# Reshaping a nanobody against a Hyalangium thioredoxin family protein

The target is a thioredoxin family protein from Hyalangium. The binding site spans the loop bearing its Trp-Cys-Ala-Pro-Cys motif and neighbouring loops and helices.

Target: MSGKPQEVNGEALARAVASSPVPVLVDLWAPWCAPCRAATPVVEAVGKAQAGRLLVLKLNTDEHPQAASALGVRGIPTFVVYAQGREVARRSGLMPRAEMERWVMEAQGGSAGMRT

Starting nanobody: QVQLVESGGGLVQAGGSLRLSCAASGYTSSIQRVGWFRQAPGKEREGVAAMIIGYGTTLYADSVKGRFTISRDKGKNTVYLQMDSLKPEDTATYYCAAYVSSSEDILELQWGQGTQVTVSS

A model of the two together, with the target as the first chain:
């Protein structure tokens, strides 16, 4: 995996979450949302830094409003971490790269080297 | 803070029309996107129509394209949903919703209380 964020619809998101052997970071966004656009390079950098250890997905909430509603989106950007098919963390709002990297690691329980 | 109040719901015969209104108050200049969602009993809430403020772009669910029209007055404090050619399947509680800028980092979704639309066959 390149670590590059992949655009998905609600069905593809559900399948990826259910089947991924690594944690999944989901970016819930919209093209007209300025803080969402500012988050794009942050999410890309996090994905690149953890290539092969983190699956990064994006879901456009304007193109997939039913999926966004089912996910309980109350603000954008919203980031969700899934591990082993379960939501383990959720956070809304733009954050710096170092903060997102730390947050994703903490969401996974912080155990380094589990898949050495 | 933004407050949203829907009106115009009711009982209507299939093939008929209704016009919903959403009156916005408070920090209405913070609204970046405004629109309508609906929820029928036992079903998930779904987006119906929306308008992106500033660009004027409108978005519609496939199930309502050609039948429903979102619009607003020039004052930008009231958004309308014109619903034509209504079907029993359109029966739902209709909610006005807006994404508002609450900070530089996040747009938050604000909801009205809803108005009932019932379409009889």
């Amino acid at each position: 995996m390149s670590g590059k964020p992949q655009e998905v619809n609600g069905e593809a998101l559900a399948r990826a979450v259910a089947s991924s052997p690594v944690p999944v970071l989901v970016d819930l966004w919209a093209p007209w949302c300025a803080p969402c656009r500012a988050a794009t390079p942050v999410v890309e950098a996090v994905g690149k830094a953890q290539a092969g250890r983190l699956l990064v997905l994006k879901l456009n909430t304007d193109e997939h409003p039913q999926a966004a509603s089912a996910l309980g989106v109350r603000g954008i950007p919203t980031f969700v971490v899934y591990a082993q098919g379960r939501e383990v963390a959720r956070r809304s709002g733009l954050m710096p790269r170092a903060e997102m990297e730390r947050w994703v690691m903490e969401a996974q329980g912080g155990s380094a080297g589990m898949r050495t | 803070q933004v407050q949203l109040v829907e009106s115009g719901g009711g009982l209507v015969q299939a093939g008929g029309s209704l016009r919903l209104s959403c009156a916005a108050s408070g920090y209405t200049s913070s609204i970046q996107r405004v629109g309508w969602f609906r929820q029928a009993p036992g079903k998930e809430r779904e987006g119906v129509a929306a308008m992106i403020i500033g660009y004027g772009t409108t978005l519609y669910a496939d199930s309502v394209k050609g039948r429903f029209t979102i619009s607003r007055d020039k004052g930008k404090n009231t958004v309308y949903l014109q619903m034509d050619s209504l079907k029993p399947e359109d029966t739902a509680t209709y909610y006005c919703a807006a994404y508002v800028s609450s900070s530089e980092d996040i747009l938050e979704l604000q909801w009205g209380q809803g108005t009932q639309v019932t379409v009889s066959s």

All structures and outcomes here are computed, and none has been confirmed by experiment. Numbering is sequential along each chain.

Initially, the binder's CDR loops surround target Trp32, while binder Arg33 forms a salt bridge with target Asp62. CDR3 also makes backbone hydrogen bonds to target Arg74, Ile76 and Leu94. Each candidate carries replacements in the template, the best binder so far.

## L59R, I106S and E108D

Binder Leu59 rests on target Asp62, Ile106 covers target Gly75, Ser92 and Gly93, and Glu108 grazes the surface. According to the prediction, this candidate binds about as well as the template, which stays. Arg59 adds a salt bridge to target Asp62, perhaps offsetting the packing that the small Ser106 gives up.

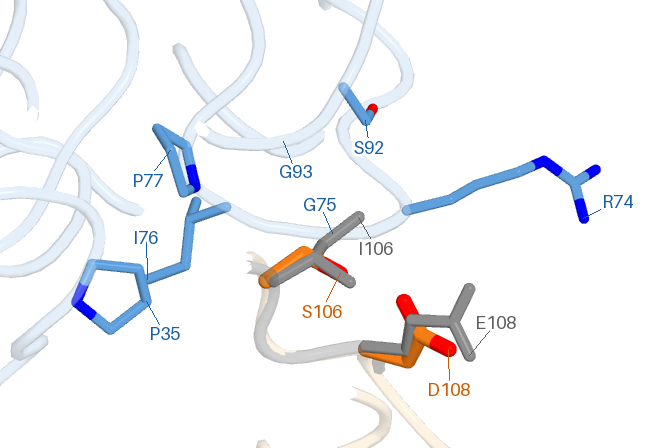
I106S and E108D near target Arg74, Gly75 and Gly93, with old side chains gray, new ones orange and target residues blue. Here and below, any dashes link polar atoms that lie close in one sampled model; the discussion ignores those that don't recur across predictions.

## E104A, I106V and L107W

Binder Leu107 lies against target Trp32 and Cys33, Glu104 skims target Pro35, and Ile106 reaches target Ser92. Modelling suggests poorer binding. Trp107 touches more of the target, but Val106 loses Ser92 and binder Gln32 and Leu109 lose packing, so the bulky ring may displace its neighbours.

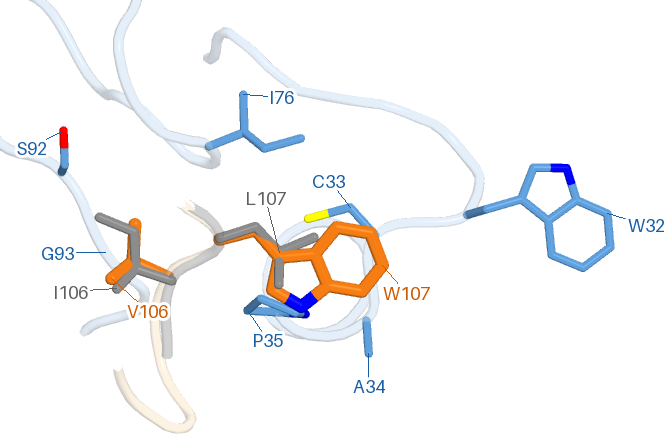
L107W and I106V near target Trp32, Pro35 and Gly93.

## Q32G and L107F

Binder Gln32 and Leu107 both contact target Trp32. With these replacements, binding is expected to improve, and the candidate becomes the template. Phe107 extends to target Pro35, Gly32 largely withdraws, and binder Arg33 gains a hydrogen bond to the backbone of target Thr61. A phenyl ring plausibly suits this nonpolar patch, though either replacement could be responsible.

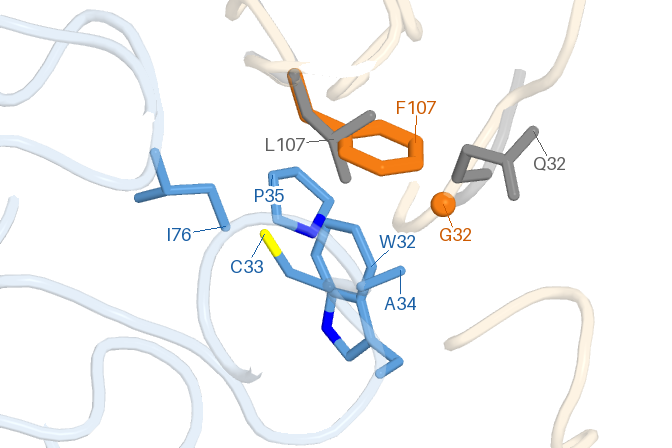
L107F and Q32G near target Trp32, Cys33 and Pro35.

## D105S and F107L

Binder Asp105 pairs with target Leu94, and Phe107 spans target Trp32, Cys33 and Pro35. In predicted binding, this is a large step backward. Ser105 keeps the backbone bond, whereas Leu107 misses target Cys33 and binder Arg33 and Leu109 each lose a contact. The missing ring seems the likelier cause.

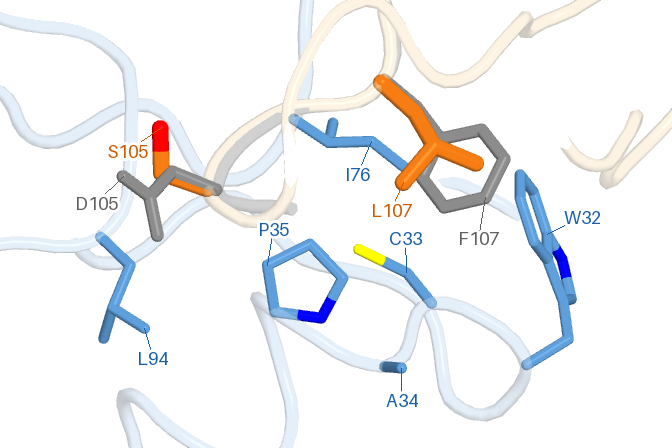
F107L and D105S near target Trp32, Cys33 and Leu94.

## G32Q, Y55R and L109K

Binder Gly32 brushes target Trp32, Tyr55 leans on it, and Leu109 lies along target Arg74. Modelled recognition of the target is far poorer. Gln32 regains its contact, but Arg55 has no stable partner and Lys109 keeps only the backbone bond, possibly repelled by the target's arginine.

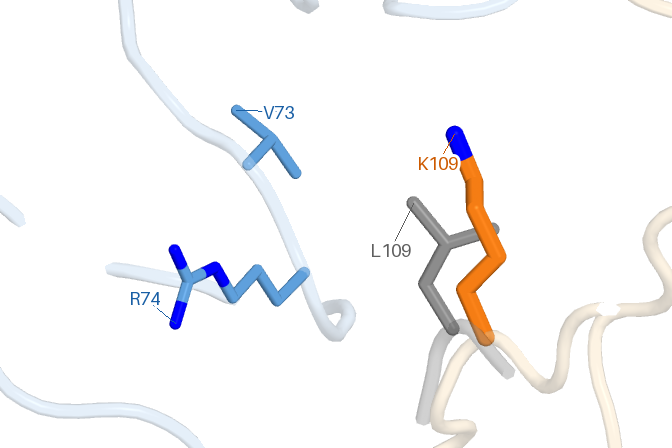
L109K beside target Val73 and Arg74.

## R33H, I52M and E108Q

Binder Arg33 engages target Trp32, Thr61 and Asp62, Ile52 touches the same tryptophan, and Glu108 is peripheral. The computed strength of binding shrinks sharply. His33 offers target Asp62 a hydrogen bond in place of the salt bridge, and Met52 shifts from the tryptophan to that aspartate. Both exchanges may be costly.

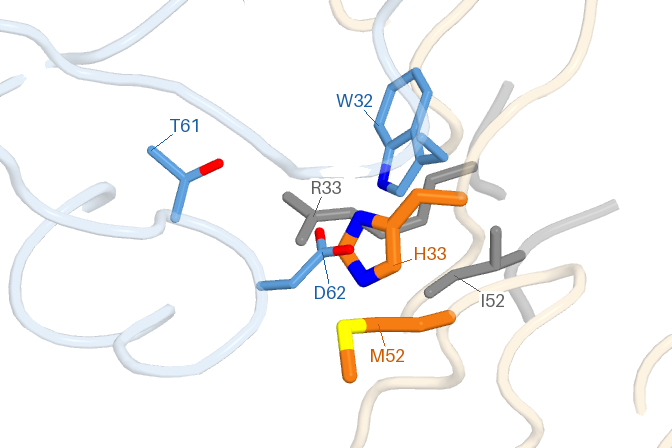
R33H and I52M near target Trp32, Thr61 and Asp62.

## Y99R and I106V

Binder Tyr99 nestles among target Trp32, Gly75 and Ile76, while Ile106 covers target Ser92 and Gly93. The candidate is predicted to bind far worse than the template. It cannot be placed reliably, so its contacts are unknown, but burying a charge at position 99 is a plausible penalty.

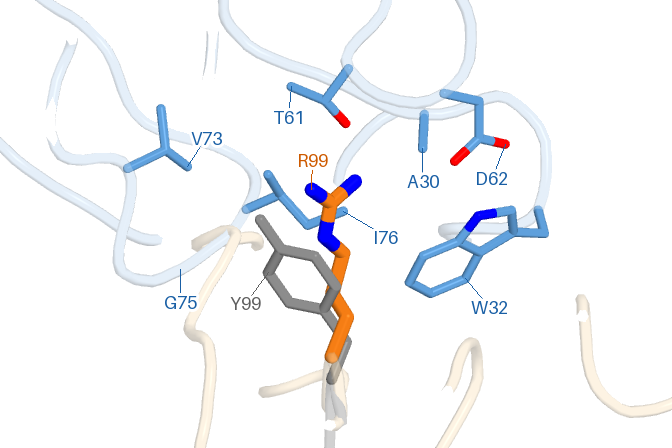
Y99R laid onto the template's pose, near target Trp32 and Ile76.

## L59N, E108I and L109E

Binder Leu59 and Glu108 make only glancing contact, whereas Leu109 holds target Arg74. The calculation suggests much poorer binding. No dependable arrangement emerges to explain why, although an opposite charge near target Arg74 evidently does not rescue this combination.

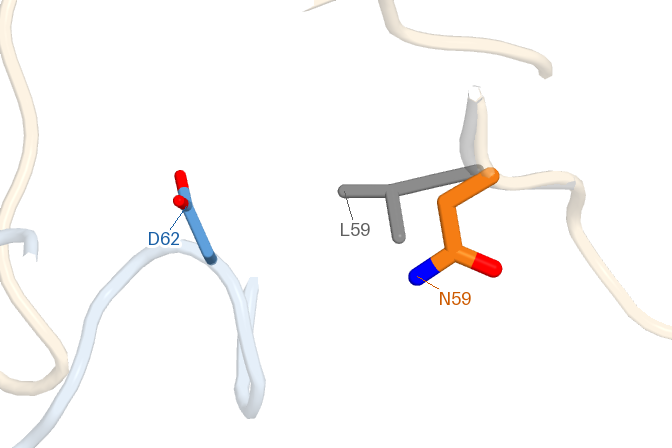
L59N laid onto the template's pose, beside target Asp62.

## Y99F, S101R and D105Y

Binder Tyr99 meets target Trp32, Gly75 and Ile76, Ser101 has no lasting partner, and Asp105 pairs with target Leu94. Binding is expected to improve, so all three replacements enter the template. Their contacts are unchanged, while binder Gly47 gains a hydrogen bond to target Gln66 and Leu59 settles against target Asp62. Shedding a hydroxyl and an acidic group may make burial easier.

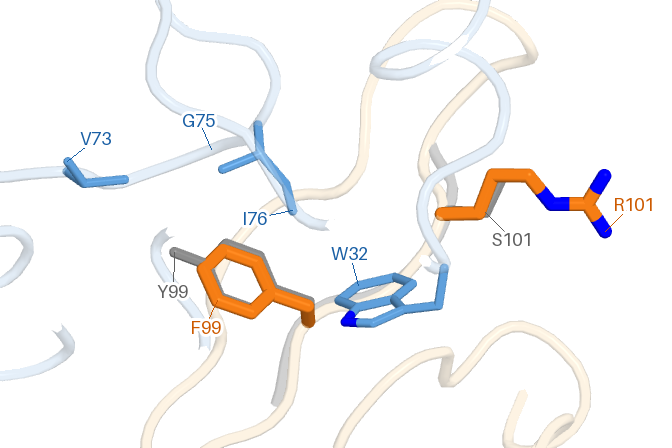
Y99F and S101R, with target Trp32, Gly75 and Ile76.

## R33K, F99K and F107W

Binder Arg33, Phe99 and Phe107 all press against target Trp32. For modelled binding, replacing them is a major setback. The complex has no trustworthy geometry, but lysine at position 99 may suffer from the nonpolar surroundings, as suspected for arginine.

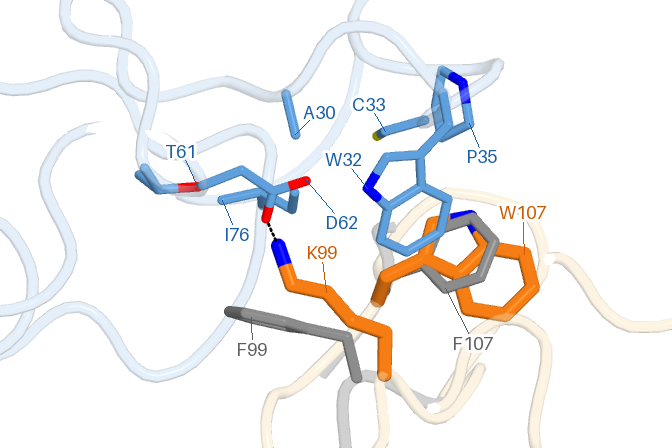
F107W and F99K near target Trp32, Pro35 and Ile76.

## F99W, Y105D and F107I

Binder Phe99 and Phe107 flank target Trp32, and Tyr105 lies on target Leu94. Predicted recognition is far poorer than in the template. The new residues keep those partners and Trp99 adds target Arg74, yet binder Gly47 and Tyr55 lose contacts. Shape may matter more than simply reaching the same residues.

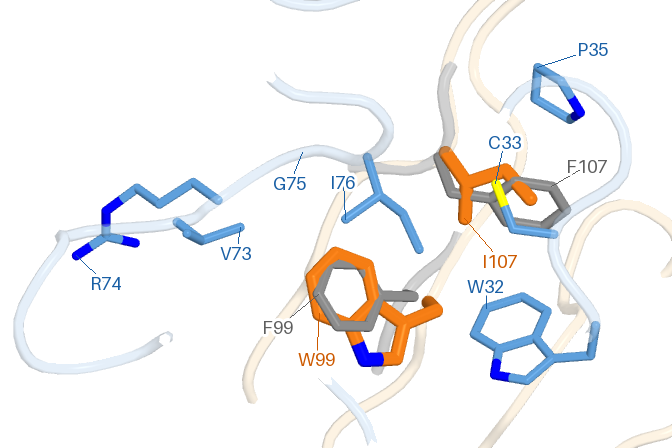
F107I and F99W near target Trp32, Arg74 and Ile76.

## G32A and I52G

Binder Gly32 only grazes target Trp32, whereas Ile52 sits against it. Computed binding weakens. Ala32 now reaches the tryptophan, but Gly52 loses touch, and a methyl group probably cannot make up for an entire isoleucine side chain.

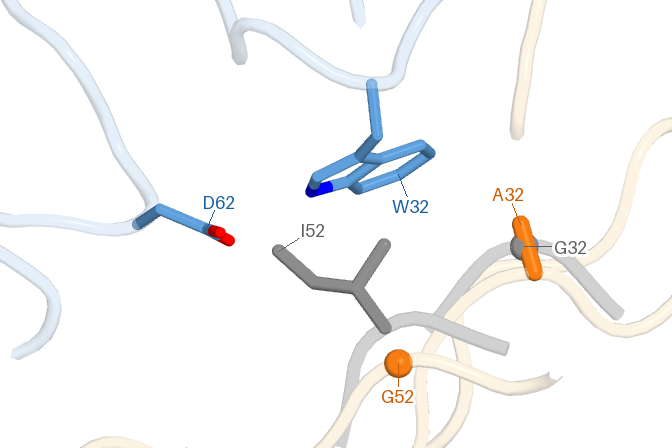
G32A and I52G near target Trp32 and Asp62.

## G54A, Y55S and F99L

Binder Gly54 has no steady partner, Tyr55 touches target Trp32, and Phe99 meets target Trp32, Gly75 and Ile76. According to the prediction, this candidate binds better, and it becomes the template. Leu99 retains the tryptophan and isoleucine, while Ala54 and Ser55 make no lasting contact. Leucine may fit more comfortably, but the contacts do not explain the gain.

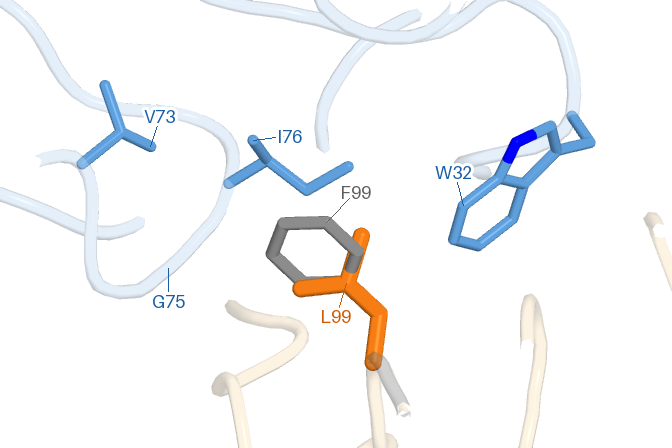
F99L near target Trp32, Gly75 and Ile76.

## S30G, L99F and E104P

Binder Ser30 lacks a stable contact, Leu99 touches target Trp32 and Ile76, and Glu104 skims target Pro35. Modelling suggests poorer binding. Phe99 recovers target Gly75, while Gly30 and Pro104 add nothing. This fits a preference for leucine, although glycine and proline could also disturb their loops.

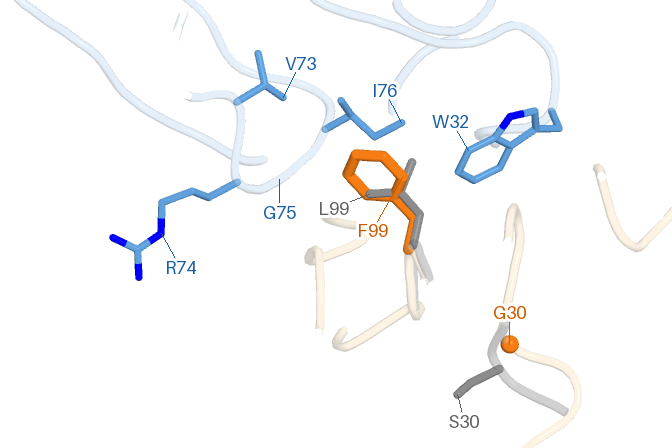
L99F and S30G, with target Trp32, Gly75 and Ile76.

## R33M, L99D and Y105R

Binder Arg33 bridges to target Asp62, Leu99 adjoins target Ile76, and Tyr105 rests on target Leu94. Binding is expected to be severely compromised. No reliable placement is found. Methionine cannot form the salt bridge, and aspartate is probably ill suited to the nonpolar setting of position 99.

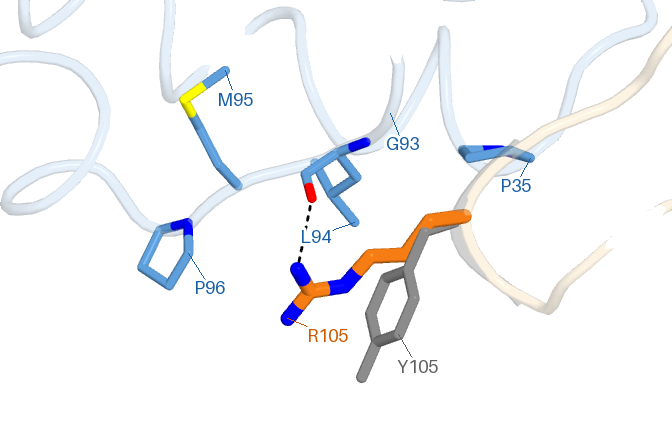
Y105R near target Gly93, Leu94 and Met95.

## G32F and F107I

Binder Gly32 brushes target Trp32, while Phe107 covers target Trp32, Cys33 and Pro35. In predicted binding, the candidate falls far behind the template. Both new residues touch the tryptophan, but binder Arg33 and Ile52 lose it, and Arg45 loses its bond to target Ser69. Phe32 may crowd out its neighbours.

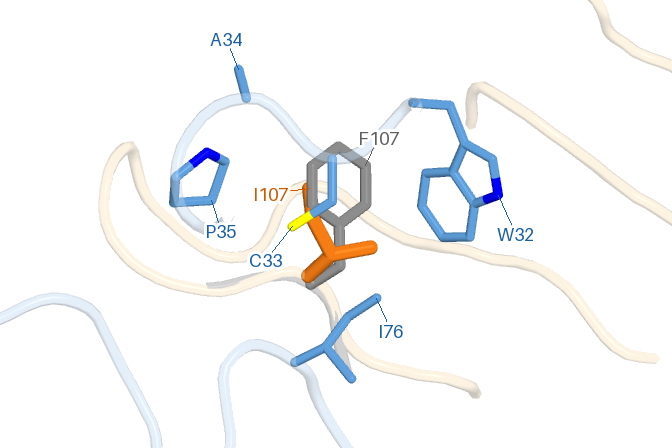
F107I near target Trp32, Cys33 and Pro35.

## I52E, E104V and I106F

Binder Ile52 contacts target Trp32, Glu104 grazes target Pro35, and Ile106 covers target Ser92 and Gly93. Modelled recognition is much poorer. Phe106 spreads onto target Gly75, Ile76 and Pro77, and Val104 stays marginal. Glu52 puts a negative charge against the tryptophan and near target Asp62, which may outweigh the added packing.

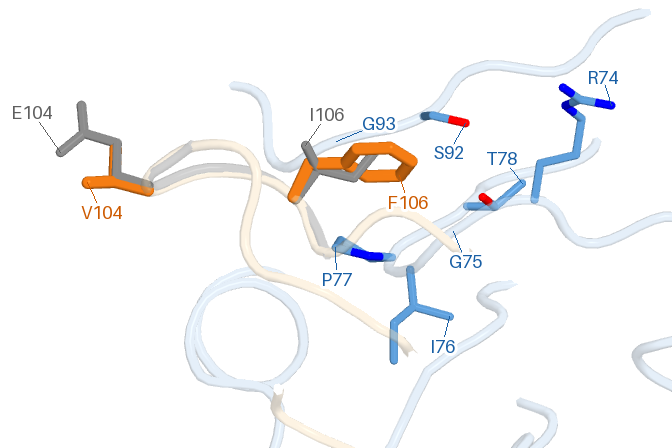
I106F and E104V, with target Ile76, Pro77 and Ser92.

## L99Q, E104P and L109M

Binder Leu99 touches target Trp32 and Ile76, Glu104 skims target Pro35, and Leu109 follows target Arg74. The computed strength of binding drops. Pro104 and Met109 preserve their predecessors' contacts, but Gln99 loses target Ile76, again suggesting that this position favors a nonpolar side chain.

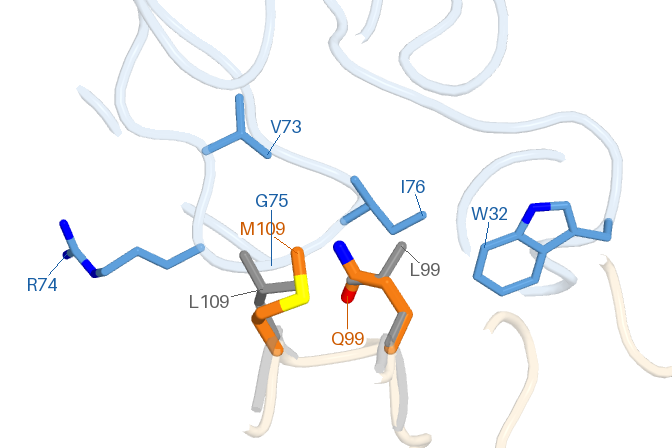
L99Q and L109M near target Trp32, Arg74 and Ile76.

## The resulting design

The best design carries Q32G, G54A, Y55S, Y99L, S101R, D105Y and L107F. It is predicted to bind far better than the starting nanobody, with a confidently modelled interface.

Final nanobody: QVQLVESGGGLVQAGGSLRLSCAASGYTSSIGRVGWFRQAPGKEREGVAAMIIASGTTLYADSVKGRFTISRDKGKNTVYLQMDSLKPEDTATYYCAALVRSSEYIFELQWGQGTQVTVSS

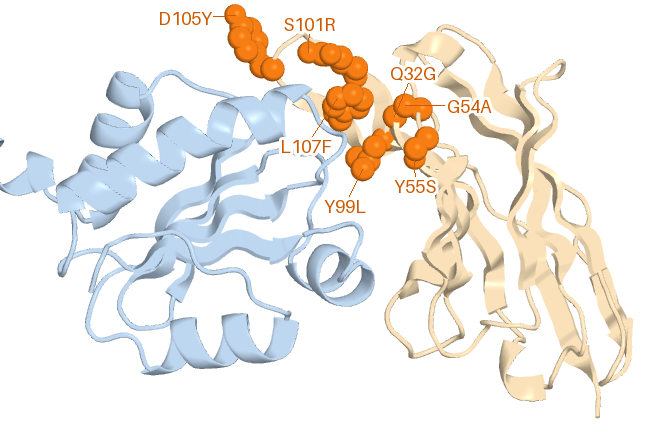
The final complex, with the target pale blue, the binder pale orange and side chains that differ from the start as orange spheres.

## What this target wants

Because the replacements came in groups, preferences at single positions are inferences. The predictions favor a nonpolar collar around target Trp32, formed by binder Ile52, a medium-sized hydrophobic residue such as Leu99, and the phenyl ring of Phe107. Glycine at binder position 32 appears to leave room for it, while Arg33 both touches the tryptophan and forms the salt bridge to target Asp62.

They also favor backbone hydrogen bonds from binder positions 105, 107 and 109 to target Leu94, Ile76 and Arg74, supported by packing from binder Tyr105, Ile106 and Leu109. Changes to avoid in the binder are charged or strongly polar residues at 99, charge at 52 or 109, tryptophan at 99 or 107, and loss of Arg33 or the Phe107 ring.